The target is a ParB-like nuclease family protein from Bacillaceae. The site of interest lies toward its C-terminal end, where a strand and the loop that follows it run beside a helix.

Target sequence: MKTLDDIILNRLRQSPPKDCSVVPGSTPVIAFGKFRSAKVATISLNPSYHEFDIVKGERRFHTLESLGITKYEEINETHKNLVLDYCERYFERPGIVYSDWFDRIADFLKKSTGYDYYDGTACHLDLSQWATLDVWGKLSSNQKKALISSSDLELLGEIIKNGQIHTLFLNGKTTSKEIFKYLNIKPQKILLRPTTKAEKTKYKVEGYVAQTDRILEMKIGRTINLIGWNTYLKYAGKDTIEILSQWVGQEIQIFKSQK

The binder is a nanobody, which starts as: QVQLVESGGGLVQPGGRLRLSCAASGFTDNDIFSQWYRQSPGTERELVAAIDSDGTDIDYGDSVKGRFTISRDNAKTTVYLEMNSLKPEDTATYYCSAIHKYILYWGRGTQVTVSS

Modelled complex:
């Protein structure tokens, strides 16, 4: 009795850690999009609290209130199905999507790889499924440890193990470093543009590459590619986007040719 | 059509010297950002040296500063790595890489072994 759906139900029934700035009454965000069939995923640290805003009279994700309950342990099979419906159909609701964040990354993924959130070939996952009122960078080390629980990492590993995801993308230097640290993975770094290049910016462009057959102690049963970069795409200039998109496309081809 | 071919690797005693070459062919111009990387079994690939197309921006890894020199000859489309005062820790496969018009290219590598 240990299906992915059983694991998700058990995860949903766990209360958030105390004093960690978790959005009150929020449910854990299991995934953004078609996580069962997606070929790739972006991965970040935790969901934005904006994912629990009301947008045009609609919720992006269910809360305890919208489920008609007051305690996480009341979550049953019917509640799980409602939560998953919103998670899986996230990108099927174009007026609801938190497009300020997702559209820039979607454009990049489409350009570099051909994968797309909006056709279900890409999804988004987080190390912690809890959205917080304070942004990740303002949380203490103890709060971050509590938010990235063994249950969060187990669920992440089970989603990947039971799905079709072959590549995880990590957007930005801090996100990449923290995710590699929490997953105990040491990437190879590739210098794509030097610090002193005569352009409008002095910052180097780096790529990060790793492969793993596990998420911590959990064996996935196949090799997973991890590709990250040091530039947060929202702030990247045109030259940086071109360098990164060409490089990401090359890394995908290299990984796929290893069969 | 683009090729990067490394040469000059081999077995050398500690304190010795080697010169690696990376001959490039198939590029349409000389606007090439060139690098040397190295990798030992069980470790991640690390940057050794980098040089821009006109030779004005040069970088070295901390472990090789003062011992290794990168240079280029654009007439021959070749990048060099002069390796002096070699140590057993320098044992690795050395890879040439180049970025041209946003595309990253790799050579196949050449083995350097520093051993008594």
């Amino acid at each position: 009795m240990k299906t992915l759906d059983d694991i998700i139900l058990n995860r949903l029934r766990q209360s958030p850690p105390k004093d960690c700035s978790v959005v009150p009454g929020s449910t854990p965000v299991i995934a953004f999009g078609k996580f069962r069939s997606a070929k790739v995923a972006t991965i970040s640290l935790n969901p934005s609290y904006h994912e629990f805003d009301i947008v045009k009279g609609e919720r992006r994700f269910h809360t305890l209130e919208s489920l008609g309950i007051t305690k996480y342990e009341e979550i049953n099979e019917t509640h799980k199905n409602l939560v998953l419906d919103y998670c899986e159909r996230y990108f099927e609701r174009p007026g609801i999507v938190y497009s300020d964040w997702f559209d820039r990354i979607a454009d990049f993924l489409k350009k570099s790889t051909g994968y797309d959130y909006y056709d279900g070939t890409a999804c988004h996952l987080d190390l912690s499924q809890w959205a917080t009122l304070d942004v990740w960078g303002k949380l203490s080390s103890n709060q971050k440890k509590a938010l990235i629980s063994s249950s969060d990492l187990e669920l992440l590993g089970e989603i990947i193990k039971n799905g079709q995801i072959h590549t995880l993308f990590l957007n930005g230097k801090t996100t990449s470093k923290e995710i590699f640290k929490y997953l105990n993975i040491k990437p190879q770094k590739i210098l794509l543009r030097p610090t002193t290049k005569a352009e409008k910016t002095k910052y180097k462009v780096e790529g990060y590459v790793a492969q793993t057959d596990r998420i911590l102690e959990m064996k996935i049963g196949r090799t997973i590619n991890l590709i990250g970069w040091n530039t947060y795409l929202k702030y990247a200039g045109k030259d940086t986007i071109e360098i990164l998109s060409q490089w990401v496309g090359q890394e995908i081809q290299i990984f796929k040719s290893q069969k | 059509q683009v090729q990067l071919v490394e040469s000059g690797g081999g077995l050398v005693q500690p304190g010795g010297r080697l010169r690696l070459s990376c001959a490039a062919s198939g590029f349409t111009d000389n606007d090439i950002f060139s690098q040397w990387y190295r990798q030992s079994p069980g470790t991640e690939r690390e940057l050794v040296a980098a040089i821009d197309s006109d030779g004005t921006d040069i970088d070295y890894g901390d472990s090789v500063k003062g011992r290794f020199t990168i240079s280029r000859d654009n007439a021959k489309t070749t990048v060099y790595l002069e390796m002096n005062s070699l140590k057993p820790e320098d044992t690795a496969t050395y890879y040439c890489s180049a970025i041209h018009k946003y595309i990253l290219y790799w050579g196949r590598g050449t083995q350097v072994t520093v051993s008594s």

Residues are numbered sequentially along each chain, not by an antibody convention. Every structure here, and every gain, loss or lack of change, is estimated by computation rather than measured.

In the starting model, the binder's Gln35 and Tyr37 hydrogen-bond to the backbone of target Leu191 in the strand. Binder Phe33 rests against Leu191 and Pro194, binder Ile99 against Leu192, and binder Trp106 against Ile190. Framework residues Glu44 and Arg45 meet target Gln188, and Glu44 forms a salt bridge with target Lys186. The binder's CDR3 loop covers the helix, with Tyr102 at target Asp239, Glu242 and Ile243, Ile103 at target Gln246, and the backbone of Leu104 hydrogen-bonded to target Gln250. Each round alters the best design so far, called the incumbent, and is judged against it.

The first round makes the replacement A50Y in CDR2, which is expected to help greatly. Ala50 has no steady contact with the target, whereas Tyr50 reaches target Leu191 and Pro194. Framework Leu47 also comes to lie against Leu191. Leucine and proline offer nonpolar surfaces that suit an aromatic ring, so the tyrosine probably fills space that a methyl group leaves open. A50Y is carried forward.

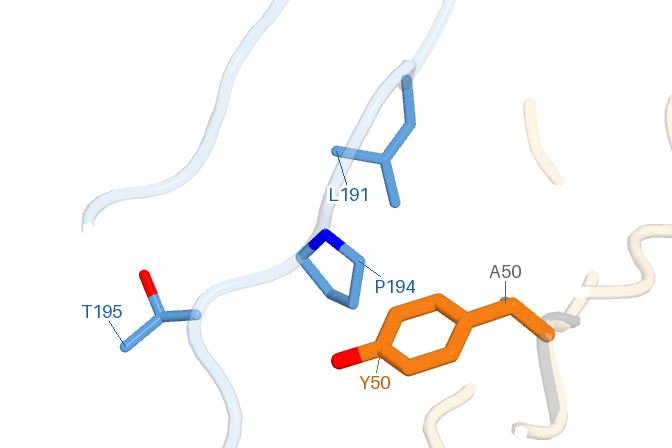
A50Y is shown with the old side chain in gray, the new one in orange, and target Leu191, Pro194 and Thr195 in blue. Dashes in these pictures mark polar contacts in a single prediction; some don't hold up in repeat predictions, and the text doesn't count them.

The second round pairs D57N in CDR2 with Y102F in CDR3, and the predicted effect is positive. Asp57 only grazes the target loop from Pro194 to Lys197, but Asn57 hydrogen-bonds to the backbone of Thr195, perhaps because an amide can donate a hydrogen bond as well as accept one. Without the hydroxyl, Phe102 gives up the hydrogen bond to target Asp239 yet still lies along Asp239, Glu242 and Ile243. Contact with target Gln246 passes from this position to binder Ile103. Neither replacement can be credited separately, and both enter the incumbent.

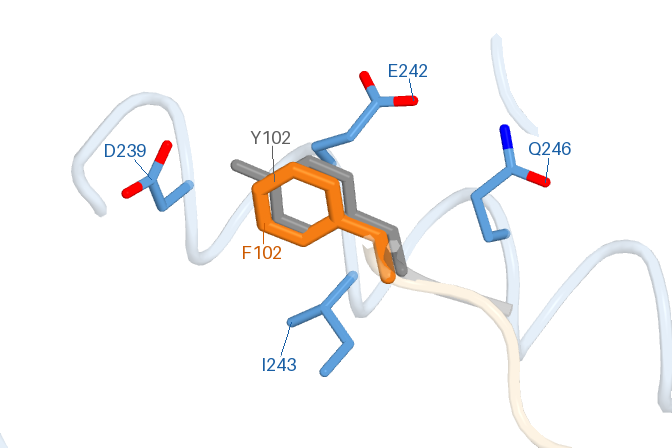
Y102F is shown beside target Asp239, Glu242, Ile243 and Gln246.

Next comes L104P in CDR3, which is expected to hurt badly. Proline has no backbone amide hydrogen, and the hydrogen bond that Leu104 makes to target Gln250 disappears. Pro104 does touch target Ile190 and Trp247, and its neighbours pick up contacts on the helix. However, binder Phe102 leaves Asp239, binder Leu47 leaves Leu191, and binder Glu44 leaves Gln188. The missing bond and a more constrained loop plausibly shift the way the whole binder sits. Leu104 stays.

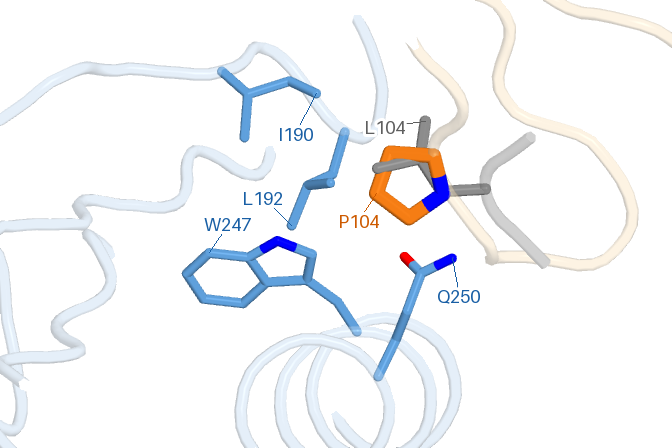
L104P is shown with target Ile190, Leu192, Trp247 and Gln250.

For I103F with L104T, in the fourth round, the predicted effect is strongly negative. Thr104 preserves the backbone hydrogen bond to target Gln250. Phe103 keeps the contact with target Gln246 and adds Gln250, while binder Phe102 also reaches Gln246. These contacts do not explain the loss, a reminder that touching more of the target need not improve a design. The incumbent stands.

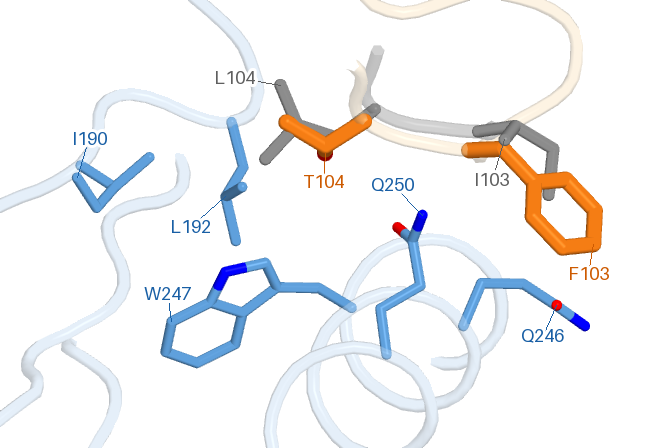
I103F and L104T appear with target Ile190, Leu192, Gln246, Trp247 and Gln250.

The fifth round combines I99P and I103L, both in CDR3, and the pair is expected to hurt severely. In the incumbent, Ile99 sits against target Leu192 and Ile243, spanning strand and helix, while Ile103 meets Gln246. The variant cannot be placed reliably on the target, so there are no new contacts to read. A proline near the base of CDR3 might distort the loop, but its effect is not isolated here. Both replacements are dropped.

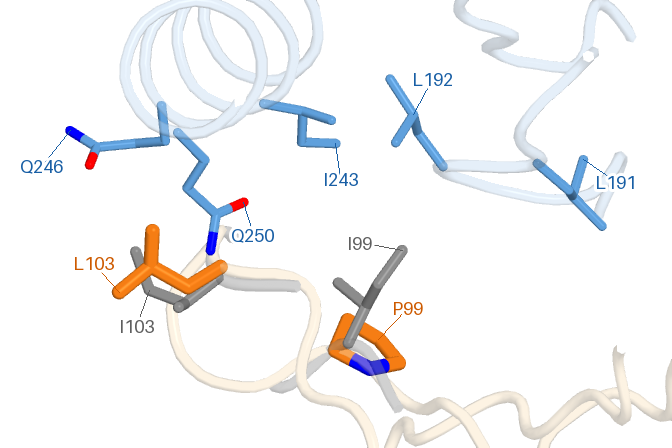
I99P and I103L are shown near target Leu191, Leu192, Ile243, Gln246 and Gln250.

In the sixth round, D52V in CDR2 and I99V in CDR3 are together expected to help. Asp52 has no lasting contact, and Val52 only brushes target Pro194. Val99, a carbon shorter than isoleucine, keeps target Leu192 and lets go of Ile243, while binder Phe33 and Leu104 both gain contact with Leu192. The smaller side chain may let its neighbours close around that leucine, and removing a charge near Pro194 may suit that nonpolar patch. Either could account for the gain, and both are carried forward.

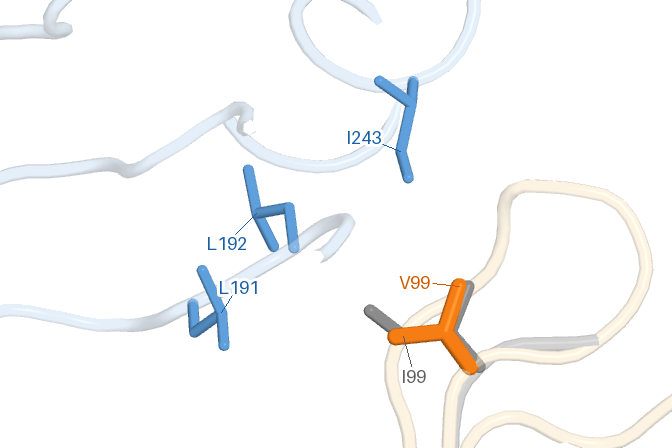
I99V is shown with target Leu191, Leu192 and Ile243.

F33S in CDR1 and F102L in CDR3 make up the seventh round, with a strongly negative predicted effect. The incumbent's Phe33 covers target Leu191, Leu192 and Pro194, and its Phe102 covers Asp239, Glu242 and Ile243. With both rings gone, no dependable arrangement of the complex emerges. A small, polar serine seems a poor substitute on a nonpolar patch, although this round alone cannot divide the blame. The incumbent is unchanged.

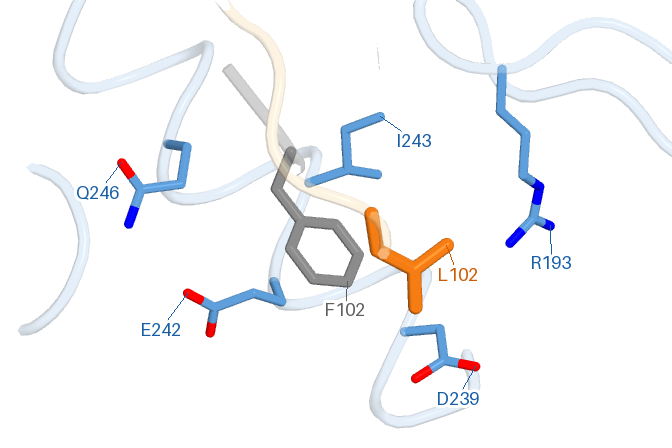
F102L appears with target Arg193, Asp239, Glu242, Ile243 and Gln246.

The eighth round tries Q35F alone, at the end of CDR1, and it is expected to hurt greatly. Gln35 both touches target Leu191 and hydrogen-bonds to its backbone. Phe35 touches Leu191 and Pro194, but its side chain cannot make that bond. Around it, binder Phe33 trades Leu191 and Leu192 for Arg193, binder Tyr37 loses Ile190, and binder Val52 settles against Pro194 and Thr196. The likely lesson is that the strand's backbone needs a polar partner here, even among nonpolar side chains, and that a bulky ring displaces useful neighbours. Gln35 is retained.

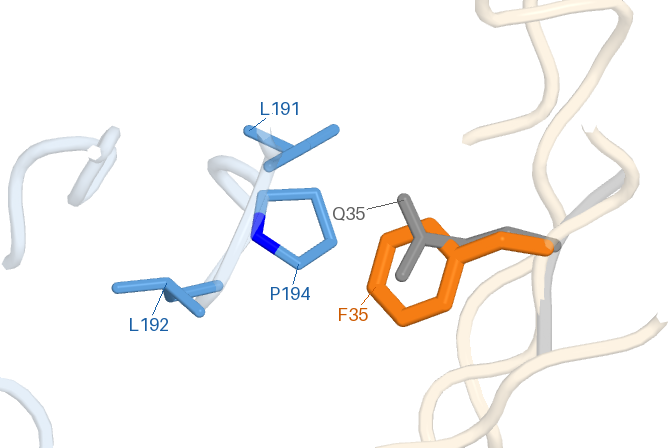
Q35F is shown beside target Leu191, Leu192 and Pro194.

With L104Y in the ninth round, the predicted effect is negative. Tyr104 keeps the leucine's backbone hydrogen bond to target Gln250 and its contact with Leu192, and it adds Ile190 and Trp247. The contacts offer no clear reason for the decline, though the larger, partly polar side chain may fit less comfortably between strand and helix. The incumbent keeps its leucine.

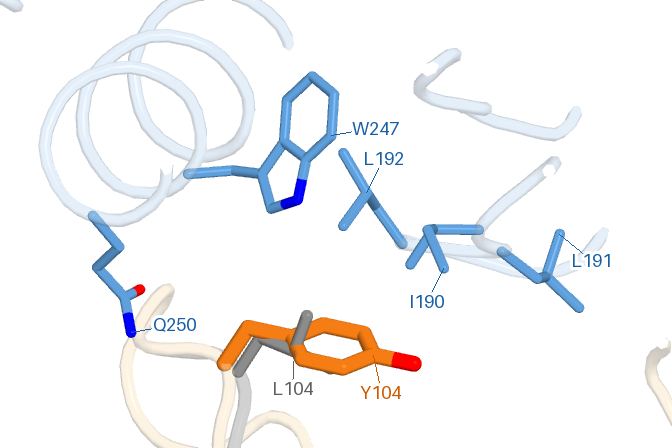
L104Y is shown among target Ile190, Leu191, Leu192, Trp247 and Gln250.

The tenth round joins Q35W to N57T, a combination expected to hurt badly. In the incumbent, both positions hydrogen-bond to the target's backbone, Gln35 at Leu191 and Asn57 at Thr195. The variant's position on the target is too uncertain to interpret. Trouble from a large ring at position 35 would agree with Q35F, but the shorter threonine may also fail to reach the loop. Neither replacement is kept.

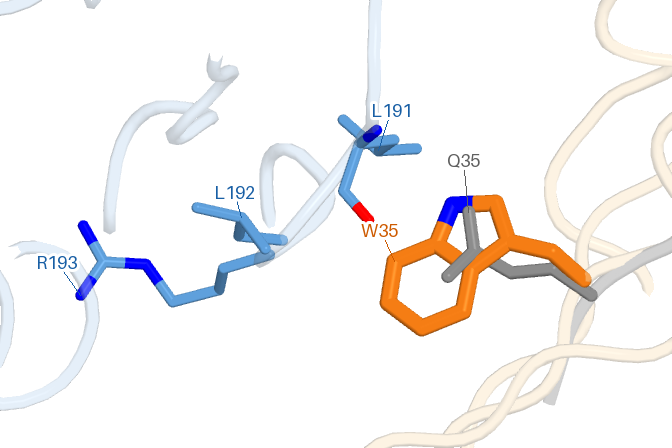
Q35W, laid onto the earlier design's pose, is shown with target Leu191, Leu192 and Arg193.

I103G follows in the eleventh round, and its predicted effect is large and negative. Ile103 leans on target Gln246, whereas Gly103 makes only glancing contact with Gln250. Binder Leu104 gains Trp247, but binder Tyr37 loses Ile190 and binder Phe102 loses Asp239. Glycine removes the side chain and frees the backbone, so the isoleucine may matter both for covering the helix and for holding CDR3 in shape. Ile103 remains.

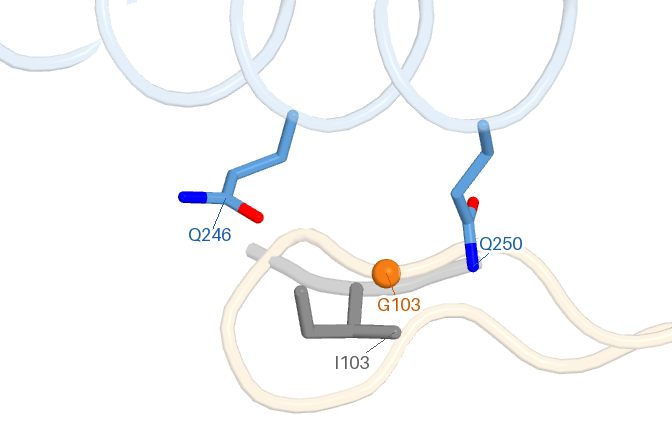
I103G is shown next to target Gln246 and Gln250.

The twelfth round makes F102L by itself, which is expected to hurt. Leu102 still meets target Glu242 and Ile243 but no longer reaches Asp239, suggesting that the broad ring covers this stretch of helix better. The setback is milder than when F33S accompanies the same replacement, which implies that losing binder Phe33 carries its own cost. Phe102 stays in the incumbent.

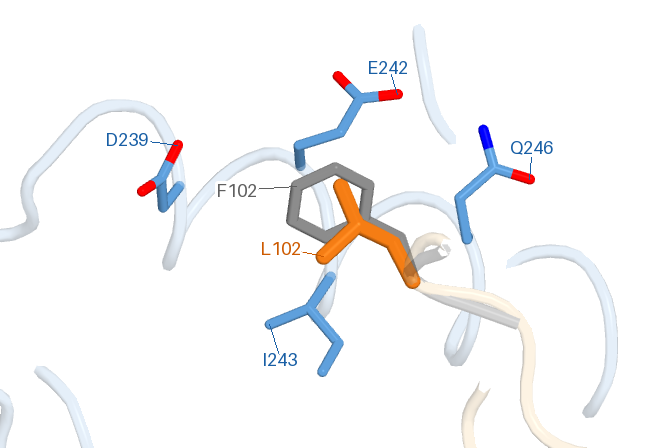
F102L is shown with target Asp239, Glu242, Ile243 and Gln246.

When F102L is paired with I103L in the thirteenth round, the predicted effect is again negative. Leu102 exchanges target Asp239 for Gln246 while keeping Glu242 and Ile243. Leu103 holds Gln246 and adds Gln250, and binder Leu104 slips off target Leu192. The extra contacts along the helix apparently do not make up for the missing ring, and any separate cost of I103L is unclear. The pair is set aside.

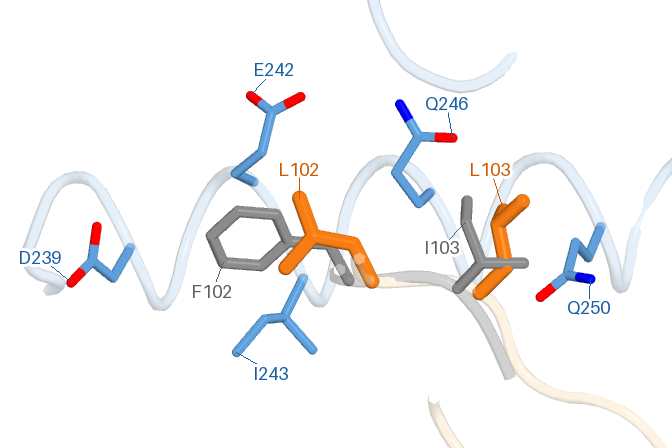
F102L and I103L appear beside target Asp239, Glu242, Ile243, Gln246 and Gln250.

The fourteenth round brings Y50R with F102G, and together they are expected to hurt severely. The incumbent's Tyr50 lies against target Leu191 and Pro194, and its Phe102 against Asp239, Glu242 and Ile243. The variant yields no trustworthy model of the complex. Arginine would bring a charge to a nonpolar patch and glycine would leave part of the helix bare, so either or both may be responsible. The incumbent holds.

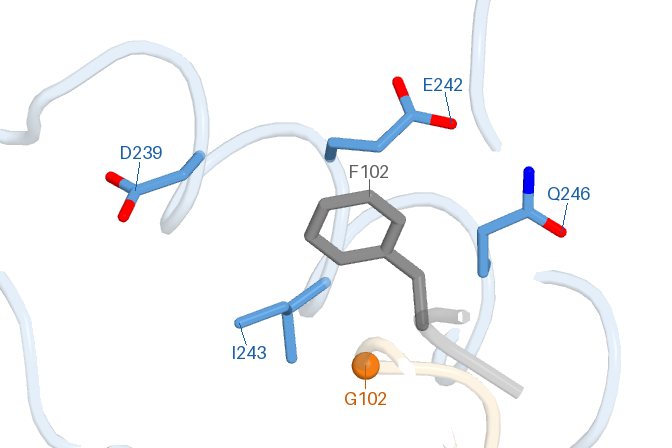
F102G is shown with target Asp239, Glu242, Ile243 and Gln246.

The best design overall is the one from the sixth round, carrying A50Y, D52V, D57N, I99V and Y102F. Together these replacements are expected to help greatly relative to the start, and the interface is modelled with confidence.

Final sequence: QVQLVESGGGLVQPGGRLRLSCAASGFTDNDIFSQWYRQSPGTERELVAYIVSDGTNIDYGDSVKGRFTISRDNAKTTVYLEMNSLKPEDTATYYCSAVHKFILYWGRGTQVTVSS

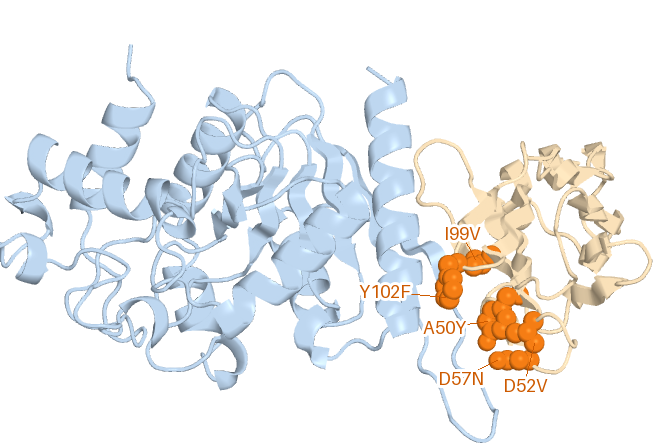
The whole final complex is shown with the target in pale blue, the binder in pale orange, and side chains that differ from the start as orange spheres.

The predictions favor a binder that covers this target's nonpolar strand and loop residues while giving their backbone polar partners. On the binder, aromatic Phe33 and Tyr50 cover target Leu191 and Pro194, with Leu47 alongside. Compact Val99 and Leu104 gather at target Leu192, and Tyr37 and Trp106 cover Ile190. Binder Gln35, Tyr37 and Asn57 supply the hydrogen bonds to the target's backbone, and Glu44 keeps its salt bridge at the edge. Along the helix, the preferred CDR3 has a ring at 102, isoleucine at 103 and leucine at 104, with its backbone free to bond to target Gln250. Val52, Asn57 and Val99 are supported only as parts of paired replacements, and the framework contacts are untested.

The predictions disfavor a bulky ring at binder position 35, leucine at 102, glycine at 103, and proline or tyrosine at 104. They also disfavor the combinations that remove the ring at 33 or 50, put proline at 99, or pair Phe103 with Thr104. Added contacts alone are a poor guide here, especially when they come at the expense of a backbone hydrogen bond or the fit around target Leu191 and Leu192.